The target was a DUF61 family protein from a Nitrososphaeraceae archaeon.

Target sequence: MPSDELQEIRRVFRGLQTLYQLHLPKINPALIDDLLIREQEEVEKHNNAPTSSPPFYMVEISTTKSADPEKMKNLIFKKTGLLPSVYENGTHYVANMRLTLELLKAISESEEGIVKVSGDYTGGIAGR

Starting binder sequence: SLEELEDKLLEAPPEERIVLYKELFRRLKERLKEMGMDNVADAYLKLRRMADVDEPEDEERVAKFVEELKRRAQ

Predicted structure:
């Protein structure tokens, strides 16, 4: 009964994690889940109005040493309007942005040297 | 169905994948709401915990799947 519905939902959620690795291998799956869930919450709060703002995240990008830090800073600035903080001798970047799954995918695929993109929710329209 | 959406995702061209992910998550969220889980952030936390919790009848199948997810999520 309730156990059967919970198991079905758990199975589907686990299958999604596998599909993320196939389709979005550079993105931390927890960020994908968080973003998808929060994006739906924003749409509902605005009664499905098209004017809802994307949720705000702190995004972290890891690169190989072959990635050019100036190219990385320019790429992030062009996509977000904000310069990132740069760490780990040019291999770790932190930028705050209003995030969609489309933007996240675009960032992750924008440079061959990017190896991992992760992040944490920092606030939403309704909460902040 | 959810299974049909998963099959579509597996075969979808890149430009269709995001839309299908959003639709699948919309349906997952609606199922959670039907179970009384109205808060999205709370639903997310429960989804992550549910991925780790098994019923005895399904333990072997779920454990294998969870192990694969943990391996890929590393």

All structures and outcomes described here came from computational prediction, and no affinity was measured.

Variant 1 carried I18K, L47Y, A51D and D58S. Binder I18 had rested against target L101, E102 and K105, L47 against F13, and A51 against F13 and R14, while D58 had no consistent partner. Predicted affinity was far lower than for the starting design, which remained the current lead. No reliable binding mode emerged. Putting charges at two nonpolar contacts was a plausible cause, although no substitution was isolated.

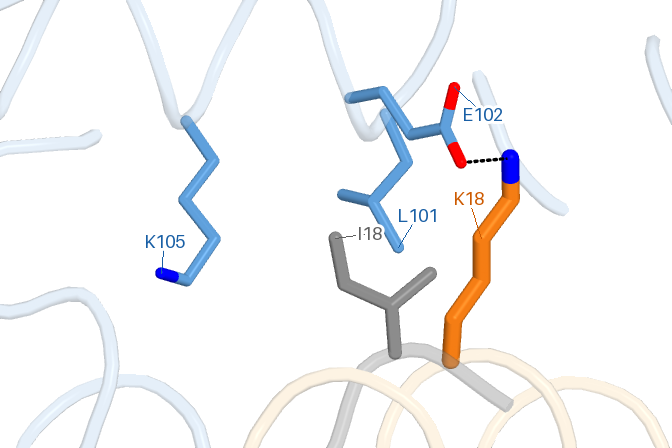
Binder I18K beside target L101, E102 and K105, with the old side chain gray, the new one orange and target residues blue. Here and below, any dashes link polar atoms that lie close in one sampled model; the text follows the consensus of the predictions, so the two can differ.

Variant 2 combined Y21V, F25H, D54E and F65Y. Binder Y21 had touched target L16, L19, Y20 and H23, hydrogen bonding to H23 and the L19 backbone. F25 had contacted L16, D33, L36 and I37, whereas D54 and F65 had no regular partners. The set was predicted to destabilize the complex and was dropped. The binder repositioned, V21 retained only target Y20, and H25 only L36 and I37. New contacts from Y65 to target G15 and L19 apparently could not compensate.

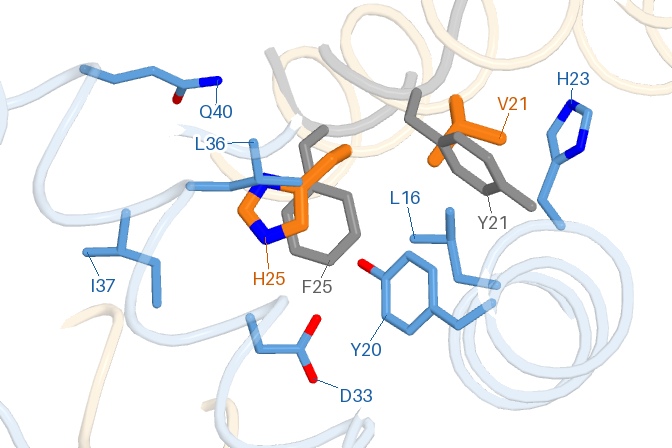
Binder F25H and Y21V with target L16, Y20, H23, D33, L36 and I37.

Variant 3 made the single substitution R48K in the binder's third helix, where the arginine had only grazed target F13 and A30. The predicted effect was positive, and this became the current lead. The lysine was equally peripheral, so its own contacts did not explain the gain. Elsewhere, binder E6 reached target G15 and L19 and hydrogen bonded to the L16 backbone, while binder K33 lost its salt bridge to target E44.

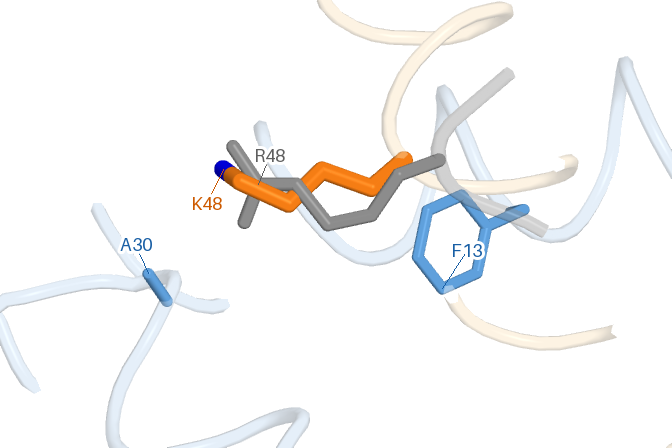
Binder R48K near target F13 and A30.

Variant 4 introduced V40S at a binder loop position that had brushed target I37 and E41. Predicted affinity was lower, and the substitution was set aside. The serine lay against target E41, and binder L2 and K22 added contacts, but the recently gained interactions of binder E6 disappeared. That distant loss may have mattered more than the local chemistry.

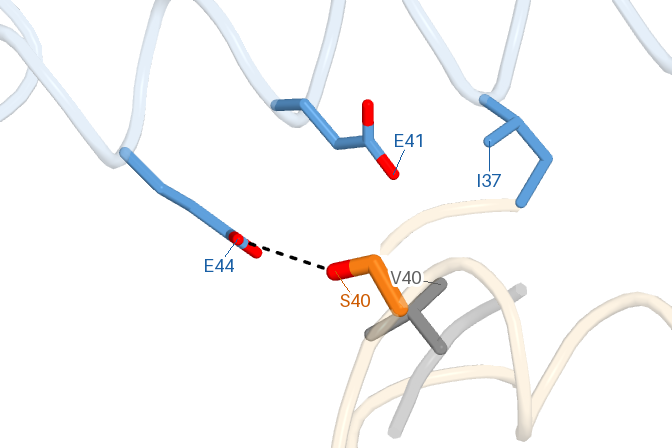
Binder V40S with target I37, E41 and E44.

Variant 5 brought together F25T, V40S, K48R and V66I. Binder F25 had lain against target L16, D33, L36 and I37, while V40 had been marginally in touch with I37 and E41, K48 with F13 and A30, and V66 with L22. The combination was predicted to stabilize the complex, and all four substitutions entered the current lead. In a rearranged interface, T25 kept target L36 and I37, and I66 met L6. The restored R48 now leaned on target F13, hydrogen bonded to Q17 and formed a salt bridge with D33. The smaller threonine may have opened access to D33, which could explain why arginine had contributed little before. V40S, unfavorable alone, was accommodated in this setting.

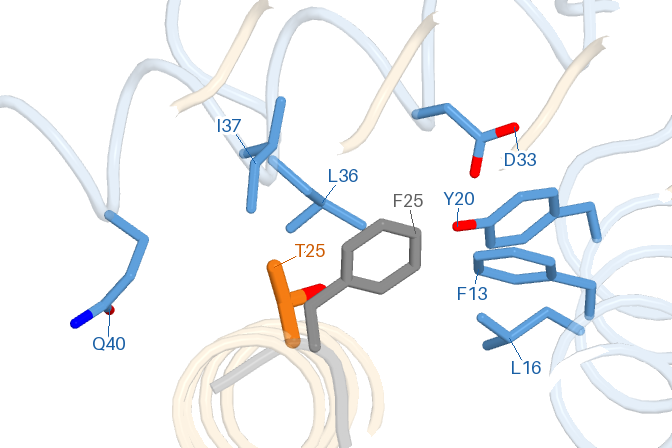
Binder F25T among target F13, L16, Y20, D33, L36, I37 and Q40.

Variant 6 contained E55Y, V62N and K70H. Binder E55, in a loop, had lacked a regular partner, while in the fourth helix V62 had touched target L6 and K70 had paired with E5. These changes were predicted to be advantageous and were carried into the current lead. Y55 settled against target R10, N62 skimmed R11, R14 and G15, and H70 made no lasting contact. Binder E6 and L24 also gained target V12. An aromatic ring suits the flat, charged end of arginine, so Y55 may have helped, but its share could not be separated.

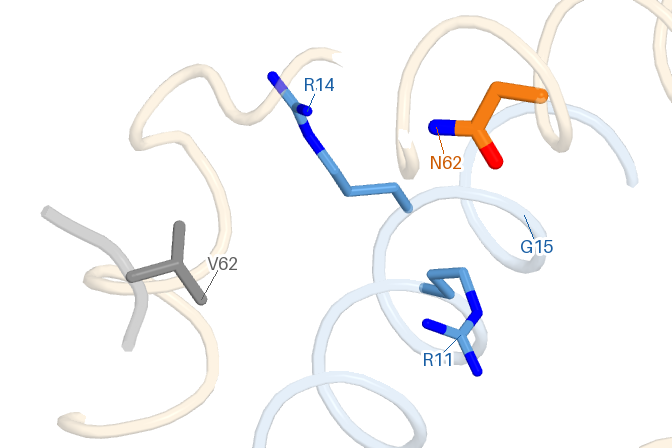
Binder V62N near target R11, R14 and G15, with the old binder superposed on the new pose.

Variant 7 tested T25K, L28I and R48I. Binder T25 had contacted target L36 and I37, L28 had covered I9, V12 and F13, and R48 had engaged F13, Q17 and D33. The predicted effect was strongly negative. K25 kept only target L36, and I28 made just glancing contact with V12 and L16. I48 touched F13, D33 and I37 but could supply neither a hydrogen bond nor a salt bridge. Looser nonpolar packing and the missing polar bonds probably both contributed.

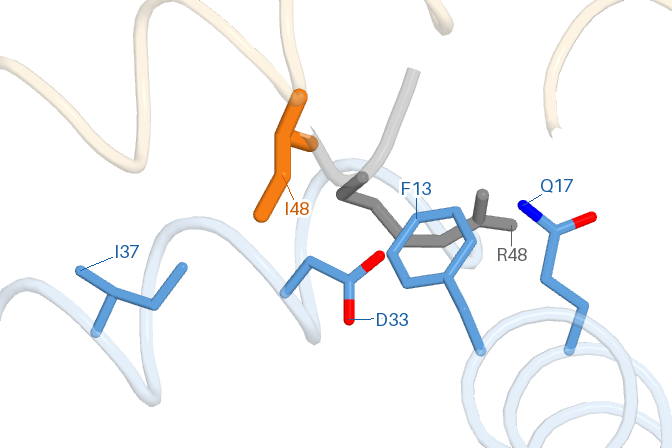
Binder R48I with target F13, Q17, D33 and I37.

In variant 8 the substitutions were K22E, R26K and I66L. Binder K22 had formed a salt bridge with target E102, R26 had rested on Q40, and I66 on T18. Predicted affinity fell sharply. E22 now sat near the similarly charged target E39, while K26 and L66 scarcely reached their former partners. Exchanging attraction for repulsion beside these acidic residues was the likeliest cause.

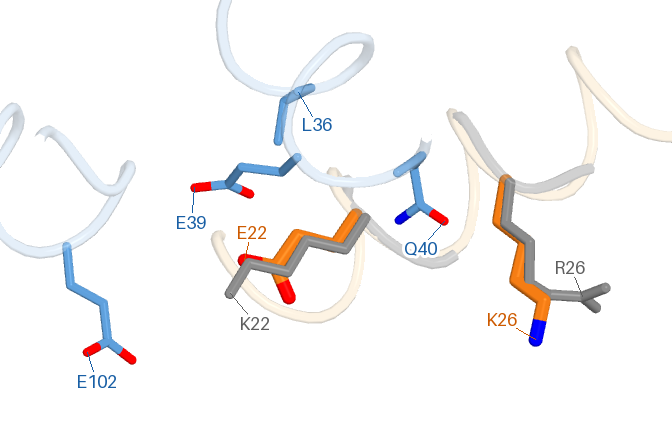
Binder K22E and R26K with target L36, E39, Q40 and E102.

Variant 9 comprised L24M, E57I, D58K and L69N. Binder L24 had touched target V12 and L16, E57 had brushed Q7, D58 had adjoined R11, and L69 had met T18, L19 and L22. The set was predicted to be tolerated, without displacing the current lead. M24 retained target L16, and the other three positions lost consistent contact. This suggested that those fourth-helix contacts contributed little.

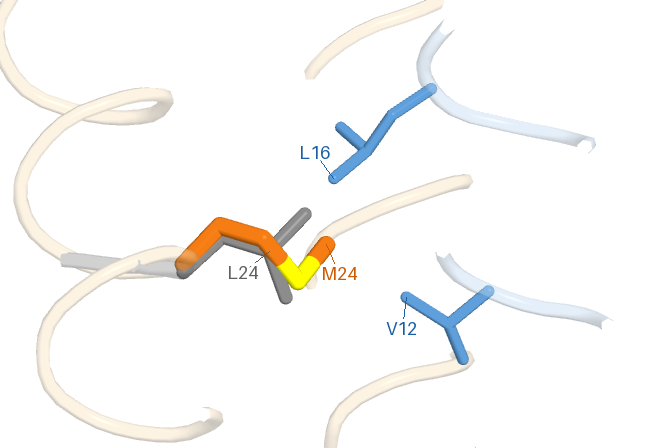
Binder L24M beside target V12 and L16.

Variant 10 introduced S40E, Y44F, V53L and R61I. Binder S40 and V53 had lightly touched target E41 and R14, respectively, Y44 had lain against F13 and I37, and R61 against the like-charged R11. Together they were predicted to destabilize the complex severely. F44 preserved both contacts, but the other three new residues had none that persisted. Binder A41 lost target I37, R38 and a backbone-mediated hydrogen bond with E41. A carboxylate at binder position 40 may have pushed this segment away from the target's acidic E41 and E44.

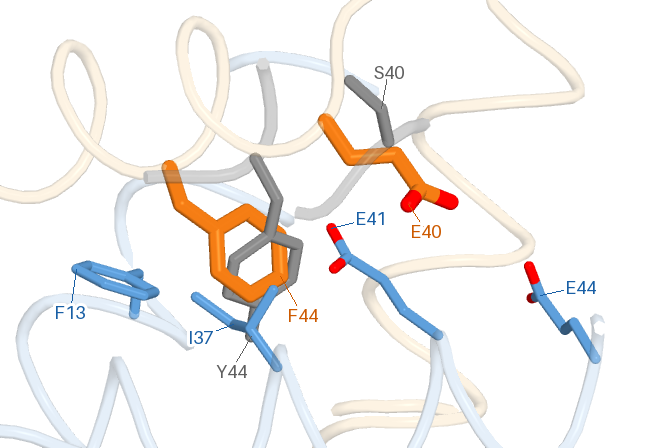
Binder Y44F and S40E with target F13, I37, E41 and E44.

Variant 11 combined I18L, S40D, R48I and A51Y. Binder I18 had contacted target L101, E102 and K105, S40 had skirted E41, and R48 had bonded to Q17 and D33. A51 had fitted against R10 and F13, with a backbone hydrogen bond to R14. Predicted affinity was much lower. L18 kept all three partners and D40 stayed at the edge of target E41, but I48 again lacked the polar bonds, and Y51 retained only R10. Those losses, perhaps worsened by tyrosine's bulk in a space suited to alanine, offered a likely explanation.

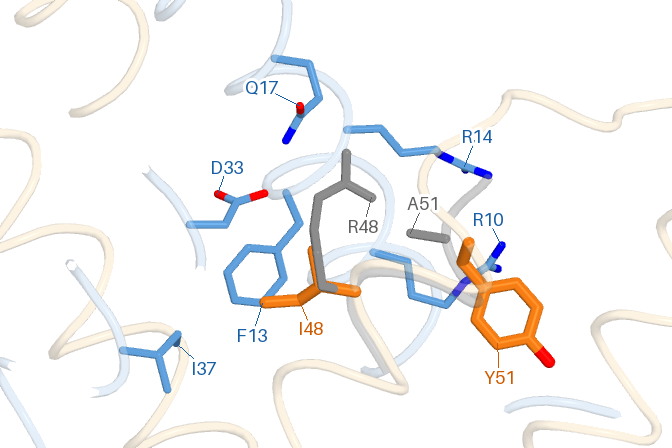
Binder R48I and A51Y with target R10, F13, R14, Q17, D33 and I37.

Variant 12 carried only F65L, replacing a binder ring that had rested on target G15 and L19. The predicted effect was neutral, and the current lead was kept. The leucine had no sustained target contact, again suggesting that the fourth helix was of secondary importance.

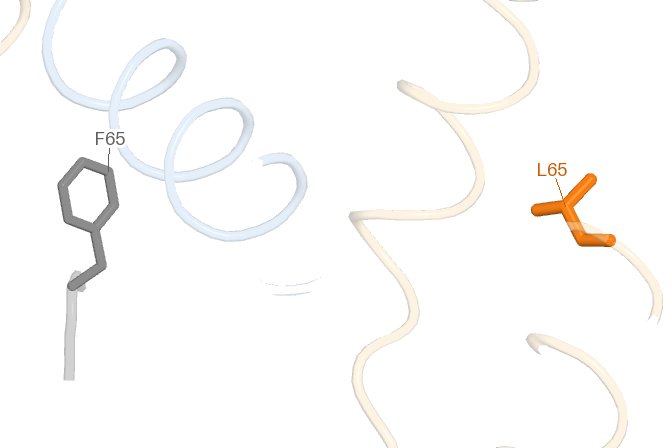
Binder F65L, with the old binder superposed on the new pose and no target residue close enough to draw.

Variant 13 tested I18H alone, at the binder's contact with target L101, E102 and K105. It was predicted to be highly damaging, and the complex could not be modelled reliably. A flat, polar imidazole probably could not replace an aliphatic side chain against target L101 and the carbon chains of its neighbors.

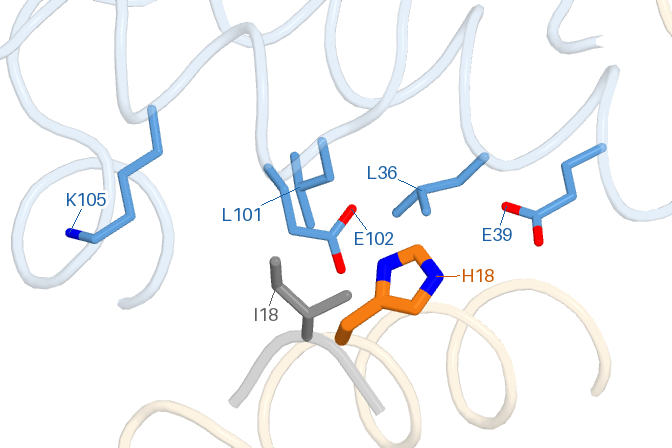
Binder I18H with target L36, E39, L101, E102 and K105.

Variant 14 made the substitution L2D near the binder's N terminus, where leucine had touched target V12. The predicted effect was large and negative. The aspartate found no stable partner, the binder moved, and its E6, R31 and L47 lost target V12, I9 and F13, respectively. One modest hydrophobic contact thus seemed to help position a much wider interface.

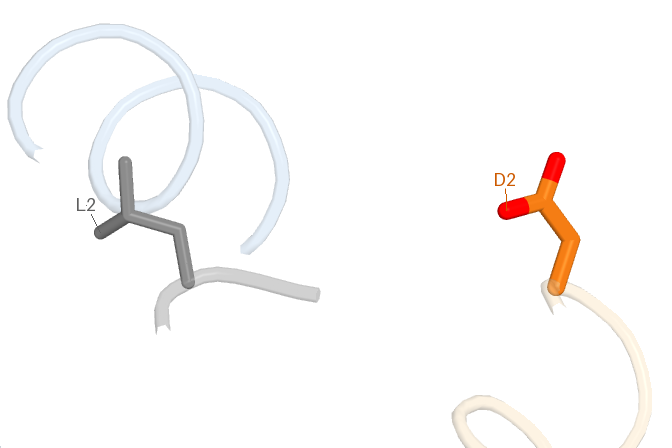
Binder L2D, with the old binder superposed on the new pose and no target residue near enough to show.

Variant 15 was the reversion T25F, at a binder position contacting target L36 and I37. Predicted affinity declined. The phenylalanine kept both partners and added target L16, but binder R31 no longer lay against target I9. The smaller residue apparently suited the rearranged interface better despite touching less, although the contacts gave only a partial explanation.

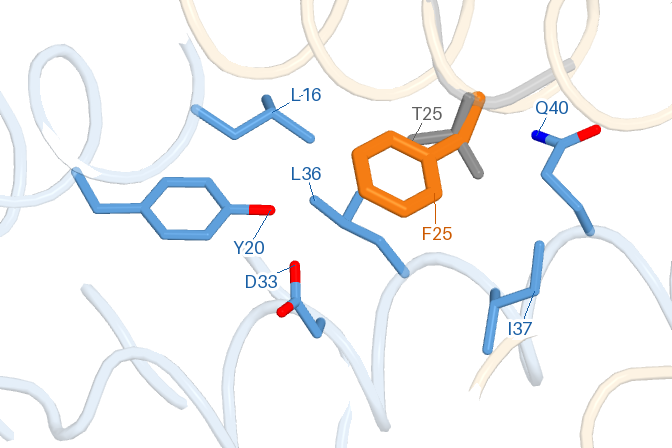
Binder T25F with target L16, Y20, D33, L36, I37 and Q40.

Variant 16 contained L2R, D42I, Y44F and R48K. Binder L2 had touched target V12, D42 had paired with R38, Y44 had met F13 and I37, and R48 had engaged F13, Q17 and D33. The set was predicted to destabilize the complex greatly, and no dependable structure was obtained. Charge at position 2 and removal of the D42 carboxylate were plausible causes. R48K, helpful earlier, might also have been costly now that the arginine had polar partners.

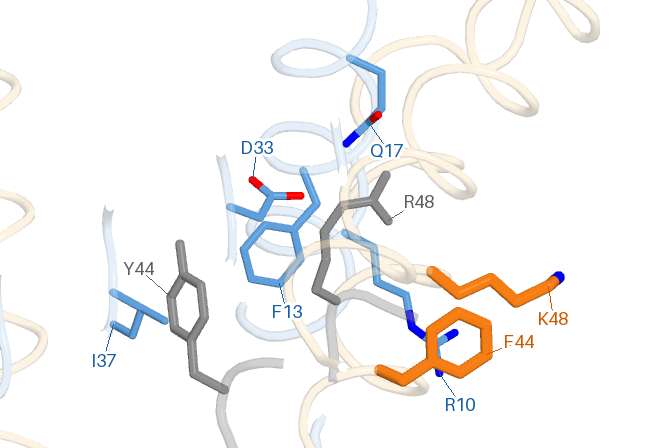
Binder R48K and Y44F with target R10, F13, Q17, D33 and I37, with the variant superposed on the earlier design's pose.

Variant 17 examined Y21V by itself. The binder tyrosine had contacted target L16, L19, Y20, H23 and L36 and hydrogen bonded to H23 and the L19 backbone. Predicted affinity dropped steeply, leaving no credible binding mode. Valine has neither the ring's reach nor a hydroxyl, which probably also contributed to the decline in variant 2.

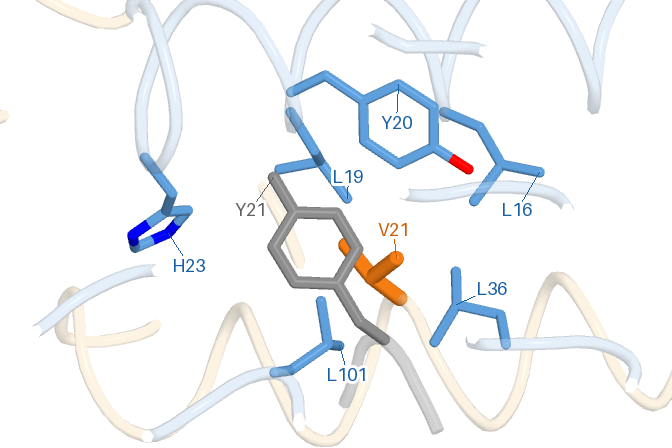
Binder Y21V among target L16, L19, Y20, H23, L36 and L101.

Variant 18 combined L9H, I18V and T25F. Binder L9 had rested on target L19, I18 on L101, E102 and K105, and T25 on L36 and I37. The substitutions were predicted to be severely damaging, and the binder's placement was uncertain. A polar group facing target L19 and a shorter side chain at position 18 may have compounded the known cost of T25F.

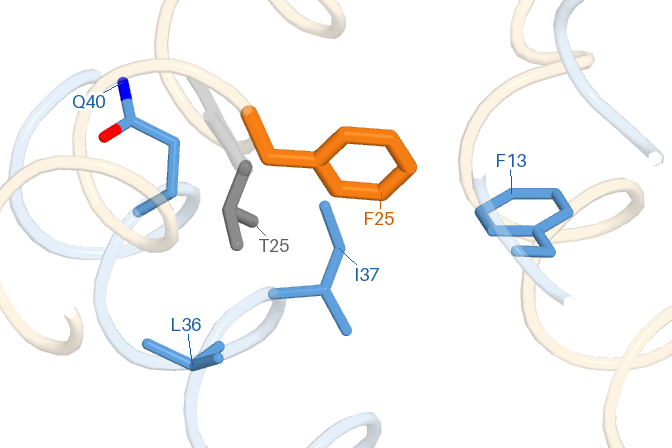
Binder T25F with target F13, L36, I37 and Q40, with the variant superposed on the earlier design's pose.

The best design overall was variant 6, which had a confidently modelled interface and far higher predicted affinity than the starting binder. It differed from that binder by F25T, V40S, E55Y, V62N, V66I and K70H, with position 48 restored to arginine.

Final binder sequence: SLEELEDKLLEAPPEERIVLYKELTRRLKERLKEMGMDNSADAYLKLRRMADVDYPEDEERNAKFIEELHRRAQ

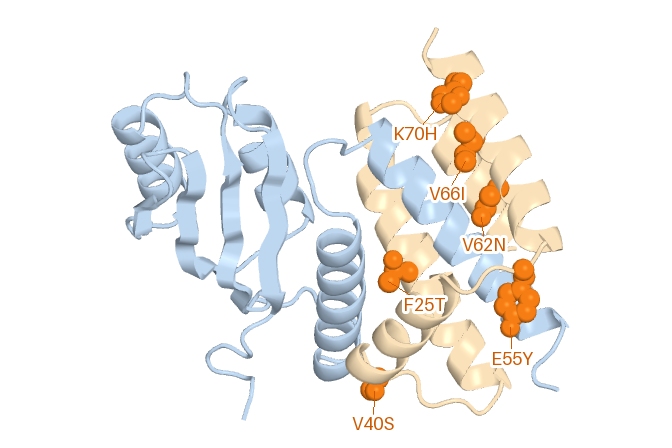
The whole final complex, with the target pale blue, the binder pale orange and side chains that differ from the start as orange spheres.

The predictions favored a binder that covered the target's nonpolar helical surface and matched the charges around it. Single substitutions gave the clearest support to binder Y21, an aromatic hydrogen bonder at target L19 and H23; I18, an aliphatic side chain against target L101; and L2, a hydrophobic contact with target V12. Threonine was preferred to phenylalanine at binder position 25, beside target L36 and I37, in the final arrangement.

Combined substitutions pointed less directly to binder R48 for target Q17 and D33, a positive residue at position 22 for target E102, leucine at 28 over target I9, V12 and F13, and a small residue at 51. Binder positions 57, 58, 65 and 69 appeared permissive. The predictions argued against polar or charged replacements at the hydrophobic anchors, shrinking Y21, and acidic residues at binder positions 22 and 40, near the target's glutamates.